Side-chain preferences of a minibinder against an SRPBCC family protein

A phenylalanine on a helix of the target, an SRPBCC family protein from Flavobacteriales, provides the only aromatic ring in the site considered here. Two methionines follow it on that helix, and nearby loops and strands complete the surface facing a 75-residue minibinder.

Target sequence: MERITTTRMTRIESPVVHLKATADQVSKDFQDWNEFGKILAAGPVTDFRAEGEKCAFKVTGGVAVHLIRTSDNSLTEGTVLTLATEAPTPVKFTLEVVVTSDGDGATCQVGCDAELNPFTKMMVEPALQGLFGQMASTLQTRYS

Starting binder sequence: DVYERVIRLLREQGLPQKFIDLLKEAAKYMYDKEFAKAFIEFLELLLMTLEAKDTKFVPKYLKKFKKGFEIYKAQ

Predicted structure:
Amino acid sequence: MERITTTRMTRIESPVVHLKATADQVSKDFQDWNEFGKILAAGPVTDFRAEGEKCAFKVTGGVAVHLIRTSDNSLTEGTVLTLATEAPTPVKFTLEVVVTSDGDGATCQVGCDAELNPFTKMMVEPALQGLFGQMASTLQTRYS
Amino acid sequence: DVYERVIRLLREQGLPQKFIDLLKEAAKYMYDKEFAKAFIEFLELLLMTLEAKDTKFVPKYLKKFKKGFEIYKAQ
């Protein structure tokens, strides 16, 4: 039995959404910072900015998030974007976007593996769940 | 020091003394390196919330921290 203070990997996922756009179009949009920023900005994200392989924004609670695009080492088929936290973000997590063909359209899911202890989990998990839920809704509207 | 900055902002923003007392008690356990790491990570997030002046979230997070800290002490 591990101690209450132990850091564990916590998986946080958006709903899987079914989109009318092709997987190629959805993938291109996630790989384009301008389009990625529009998907985030429809939700509880403010101050989105990106340059090169890096982006930054603020989420609910005033927490600043800095992410860097990483090499795709995911074993999950359909991963089109992989990001990792970068300083000064106080929580270490990776974010993945998975897009798969579905007939003439696509399925999409945003997922995150976060290193959380019980004290940080209660702040971070609801915030990321809220963000990912809103992203799923935005995607449905964007590609309807 | 993230701890000292958090304590200062709690005072400046008029949060109840009981929250300051809670964090001072928790600081006594920083000799435990695993706890210290977890506590500092929490303080870093709390500091960002305090700096954004999201006063509604600060008491909510501290009340939940207290519950987790009491479980830690009981082990």

All structures are computed, and every effect reflects a predicted assessment of the interface, with nothing measured. The binder uses its third and fourth helices. Its F35, A38, F42 and F65 surround that phenylalanine, target F119, while its L45 lies among target V63, P90, V91, T120 and M123. Each trial modifies the working design, the best so far, and changes are kept only when they rank higher. Changed positions always belong to the binder.

Trial 1 changes E to Q at position 34 and A to L at position 52, and the ranking is essentially unmoved. Q34 exchanges a salt bridge with target R3 for a hydrogen bond and still bonds to target T5 and T6. L52 reaches target K58, G62 and V63, but the extra contact brings no net gain.

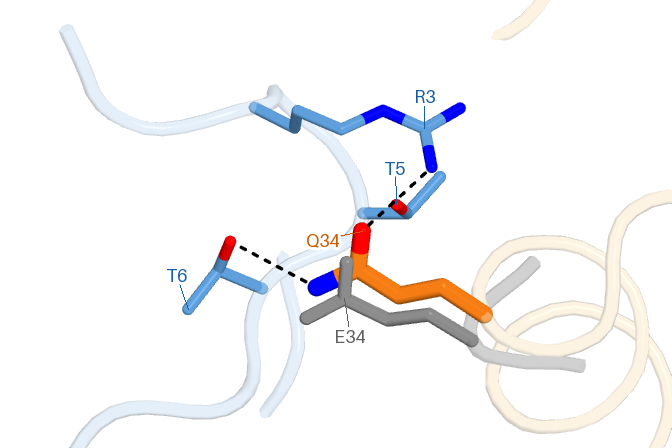
E to Q at position 34 beside target R3, T5 and T6, with the old side chain gray, the new one orange and target residues blue. The close-ups each come from a single predicted structure, whose polar contacts are dashed; the discussion ignores those that don't recur across predictions.

In trial 2, A to L at position 38 with F to V at position 65 ranks far lower. Both residues still touch target F119, but L38 now meets target T5, against which binder E34 and F35 no longer rest. Crowding by leucine or loss of the aromatic ring could be responsible.

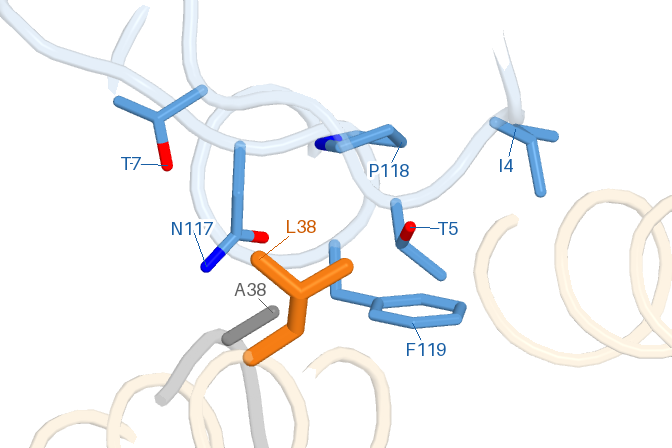
A to L at position 38, with target T5, N117 and F119.

Trial 3, M to Q at position 48 and K to A at position 64, leaves predicted affinity about level. Q48 stays against target V63 and P90 and adds a hydrogen bond to the backbone of target A64. The binder's new alanine still touches target M122, so the lysine's charge appears dispensable.

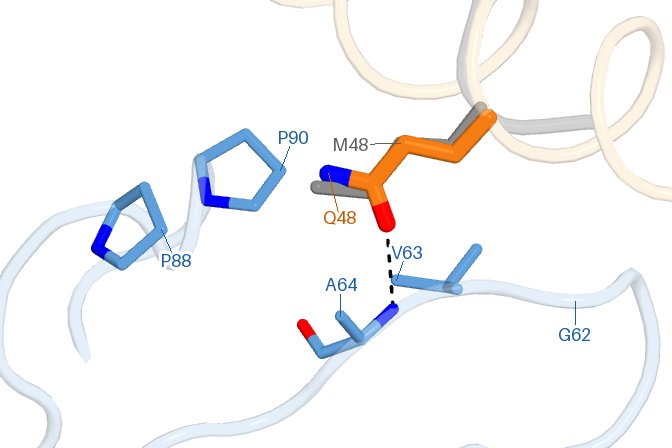
M to Q at position 48, with target V63, A64 and P90.

Changing F to M at position 35 and Y to L at position 72 in trial 4 is computed to be strongly unfavorable. Position 35 loses target F119, although L72 keeps target I4 and T5. Binder E34 also loses its salt bridge and its bond to target T6, suggesting that one or both rings help seat this end of the interface.

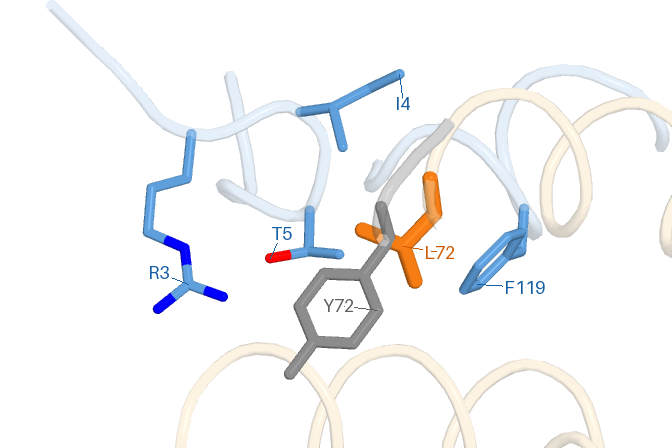
Y to L at position 72, with target R3, I4, T5 and F119.

Trial 5 combines F to Q at position 42 with L to Y at position 46 and comes out far behind in the prediction. Q42 retains target F119 and bonds to the backbone of target T120, but neither position now touches target M123. A polar amide is probably a poor substitute for a ring on this hydrophobic patch, though the tyrosine may contribute.

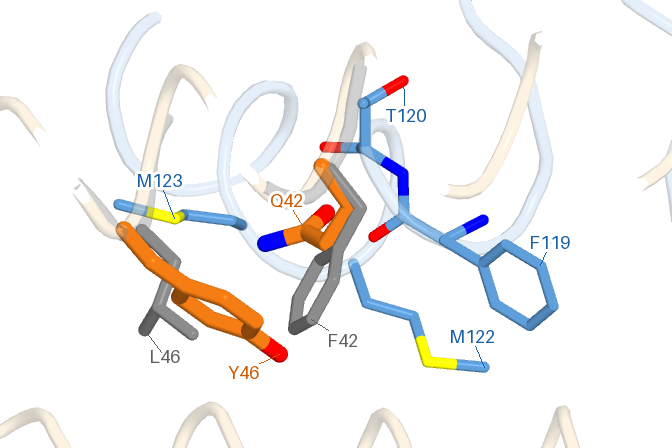
F to Q at position 42 and L to Y at position 46, with target F119, T120 and M123.

With E to Q at position 34 and E to K at position 41, trial 6 ranks much lower. The binder cannot be placed reliably, so its contacts are unknown. Since Q34 is tolerated in trial 1, suspicion falls on the charge reversal at position 41, where glutamate hydrogen-bonds to target N117.

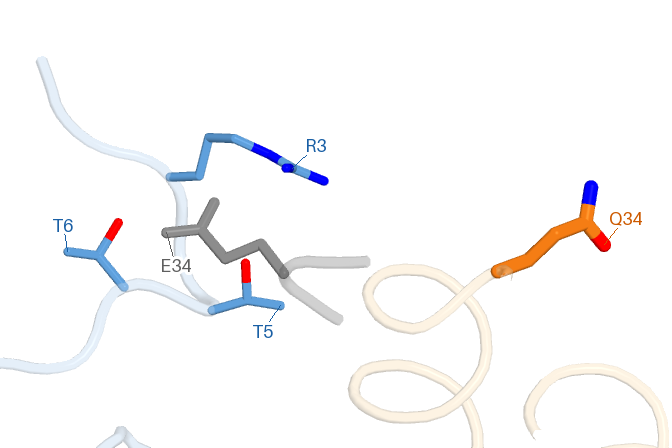
E to Q at position 34, laid onto the working design's pose, with target R3, T5 and T6.

Trial 7 changes E to D at position 44 and K to I at position 64, and predicted affinity is far lower. The shorter D44 only grazes target P90, while I64 remains against target M122. These small differences do not explain so large a drop.

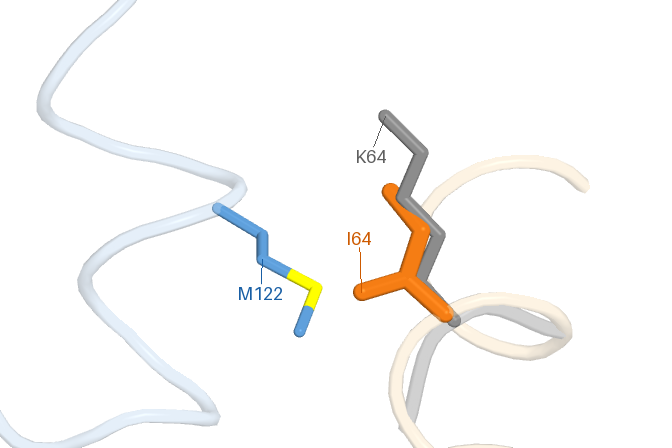
K to I at position 64, with target M122.

In trial 8, F to Y at position 39 and L to F at position 45 are together computed to be highly unfavorable. Position 39 stays at the fringe of target F119. F45 gives up target V91 and T120 and reaches V124, suggesting that a rigid ring fits poorly where leucine sits.

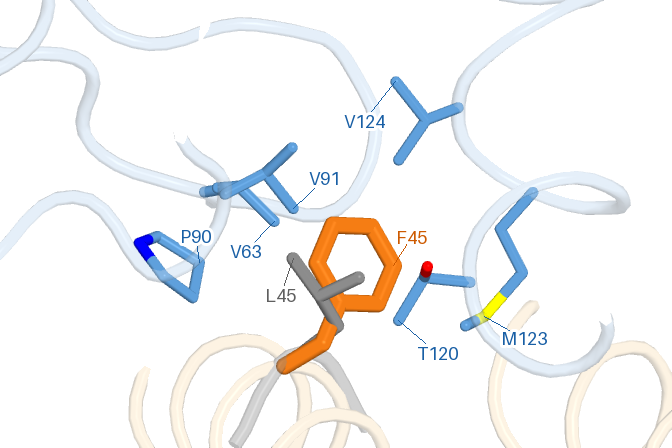
L to F at position 45, with target V63, P90, V91, T120, M123 and V124.

Trial 9, F to W at position 39 and L to S at position 45, also ranks far lower. W39 remains marginal to the interface, and of leucine's partners S45 keeps only target M123. The small polar serine probably leaves the hollow underfilled, despite new contact between binder T49 and target G62.

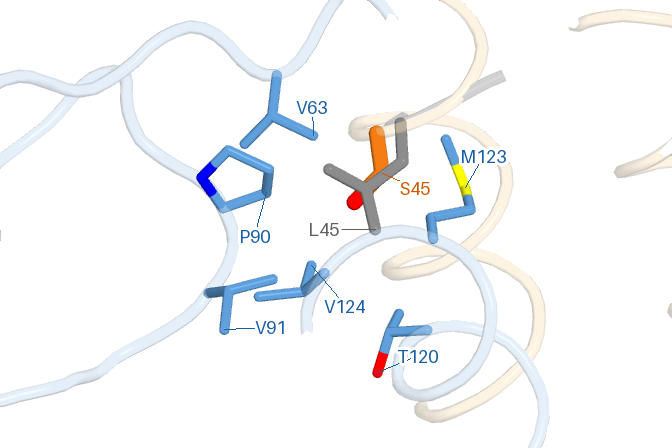
L to S at position 45, with target V63, P90, V91 and M123.

Trial 10 changes E to M at position 41 and F to M at position 57, falling far behind in the prediction. M41 lies against target V91 and T120 without the hydrogen bond to N117, and M57 loses hold of target T60. Either loss could matter.

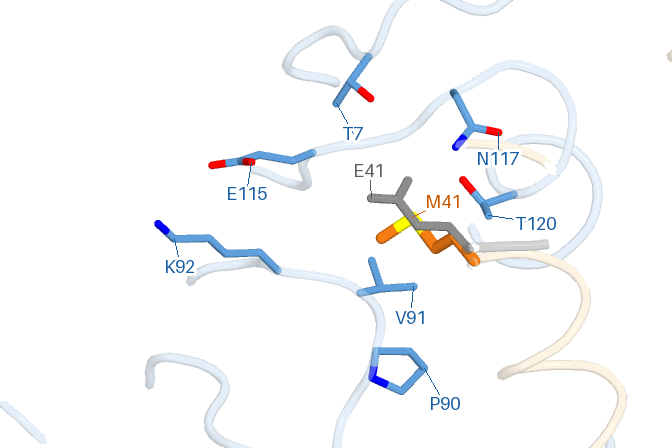
E to M at position 41, with target V91, N117 and T120.

Predicted affinity is lower in trial 11, which changes E to D at position 41 and Y to Q at position 61. D41 still bonds to target N117 and Q61 still touches target M123, so the contacts offer no clear explanation. The starting sequence remains the working design.

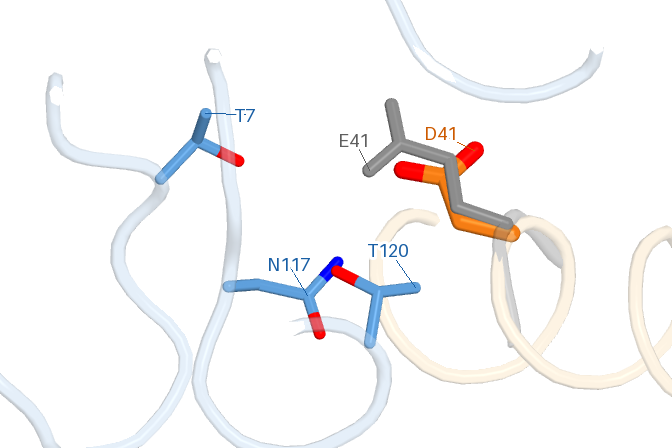
E to D at position 41, with target T7, N117 and T120.

Trial 12 pairs G to E at position 68 with I to K at position 71 and ranks higher. Where glycine hardly reaches the target, E68 rests against target P118 and F119, while K71 draws back from target I4. The glutamate's methylene groups may extend the cover around F119, and replacing glycine may steady the fourth helix, but neither change is tested alone. Both enter the working design.

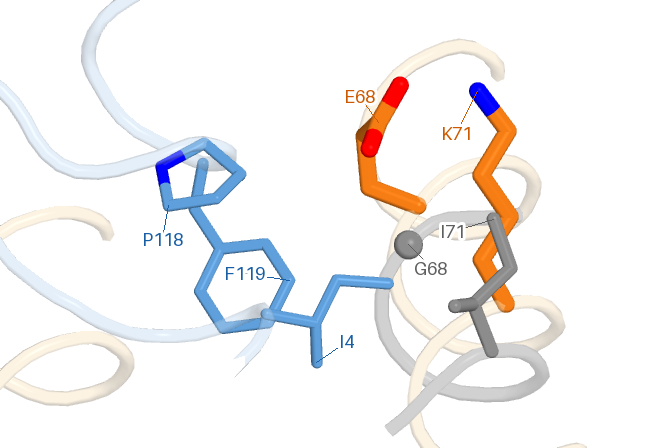
G to E at position 68 and I to K at position 71, with target I4, P118 and F119.

Against this new working design, trial 13, E to K at position 34 and K to V at position 64, comes out behind in the prediction. V64 keeps target M122, but K34 loses the bonds to target R3 and T6, and binder D32 loses its own salt bridge to R3. Repulsion between lysine and arginine is a plausible cause.

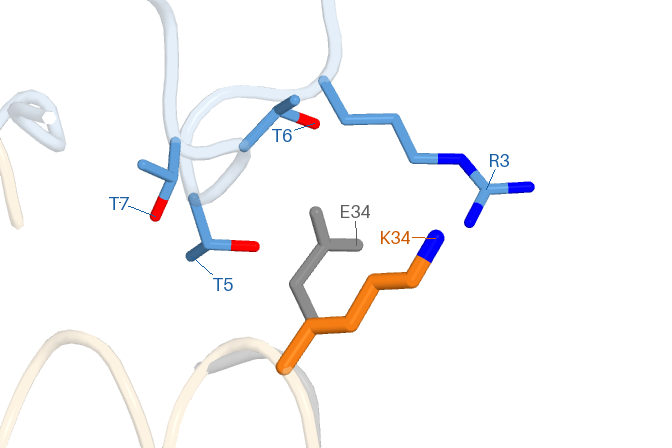
E to K at position 34, with target R3, T5, T6 and T7.

Trial 14 changes L to F at position 45 and K to A at position 71, and ranks much lower. F45 again loses target T120 and reaches V124, binder M48 parts from target A64, and A71 makes no lasting contact. Phenylalanine has now fared badly with different partner changes, strengthening the inference that it is too bulky here.

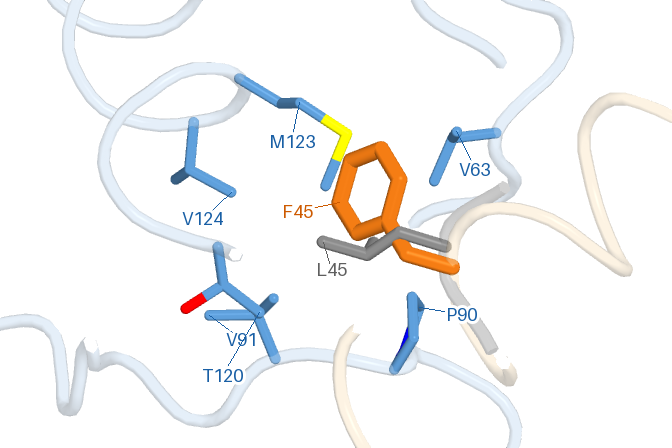
L to F at position 45, with target V63, T120, M123 and V124.

In trial 15, E to Q at position 34 with L to I at position 45 is computed to be roughly neutral. Q34 hydrogen-bonds to target R3 and T6, and I45 preserves leucine's contacts with target P90, V91, T120 and M123. The hollow seems to accept an aliphatic residue of the same size.

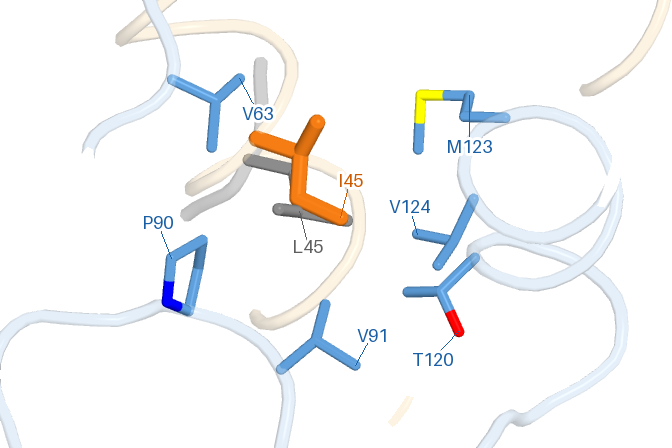
L to I at position 45, with target P90, V91, T120 and M123.

Trial 16 changes E to A at position 44 and F to L at position 57, and predicted affinity is higher. A44 sits against target P90, which the working design's glutamate only brushes, while L57 keeps target T60 and releases G61. A helix-favoring methyl group may suit the proline ring better than either acidic side chain, although the two changes cannot be separated. Both are kept.

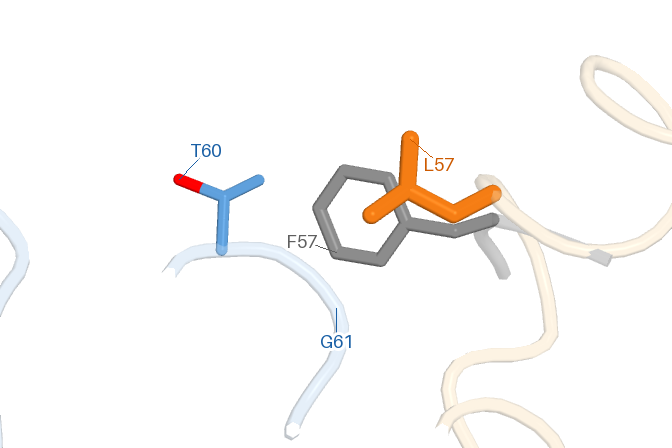
F to L at position 57, with target T60 and G61.

The best design overall carries A44, L57, E68 and K71, ranks higher than the start, and has a confidently predicted interface.

Final binder sequence: DVYERVIRLLREQGLPQKFIDLLKEAAKYMYDKEFAKAFIEFLALLLMTLEAKDTKLVPKYLKKFKKEFEKYKAQ

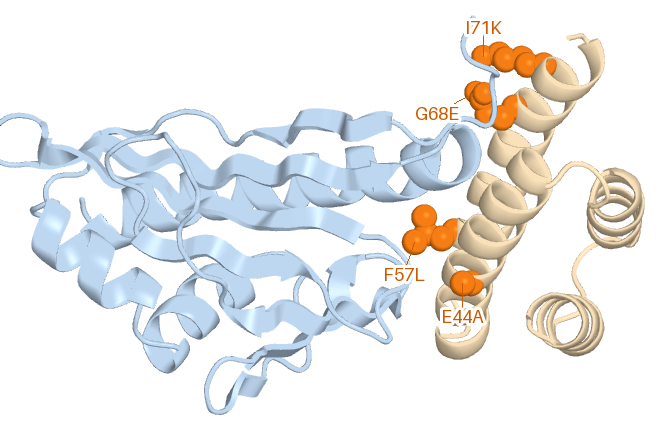
The final complex, with the target pale blue, the binder pale orange and side chains that differ from the start as orange spheres.

As far as paired changes can show, the predictions favor a binder that surrounds target F119 with aromatic F35, F42 and F65 and a small A38, and keeps Y61 against target M123 and Y72 against target I4 and T5. They favor leucine or isoleucine at position 45, glutamate or glutamine at position 34 facing target R3, and glutamate at position 41 facing target N117. Around this core, they prefer E68 together with K71, and A44 together with L57. The changes they argue against are phenylalanine or serine at position 45, lysine at position 34 or 41, and removal of the rings around target F119.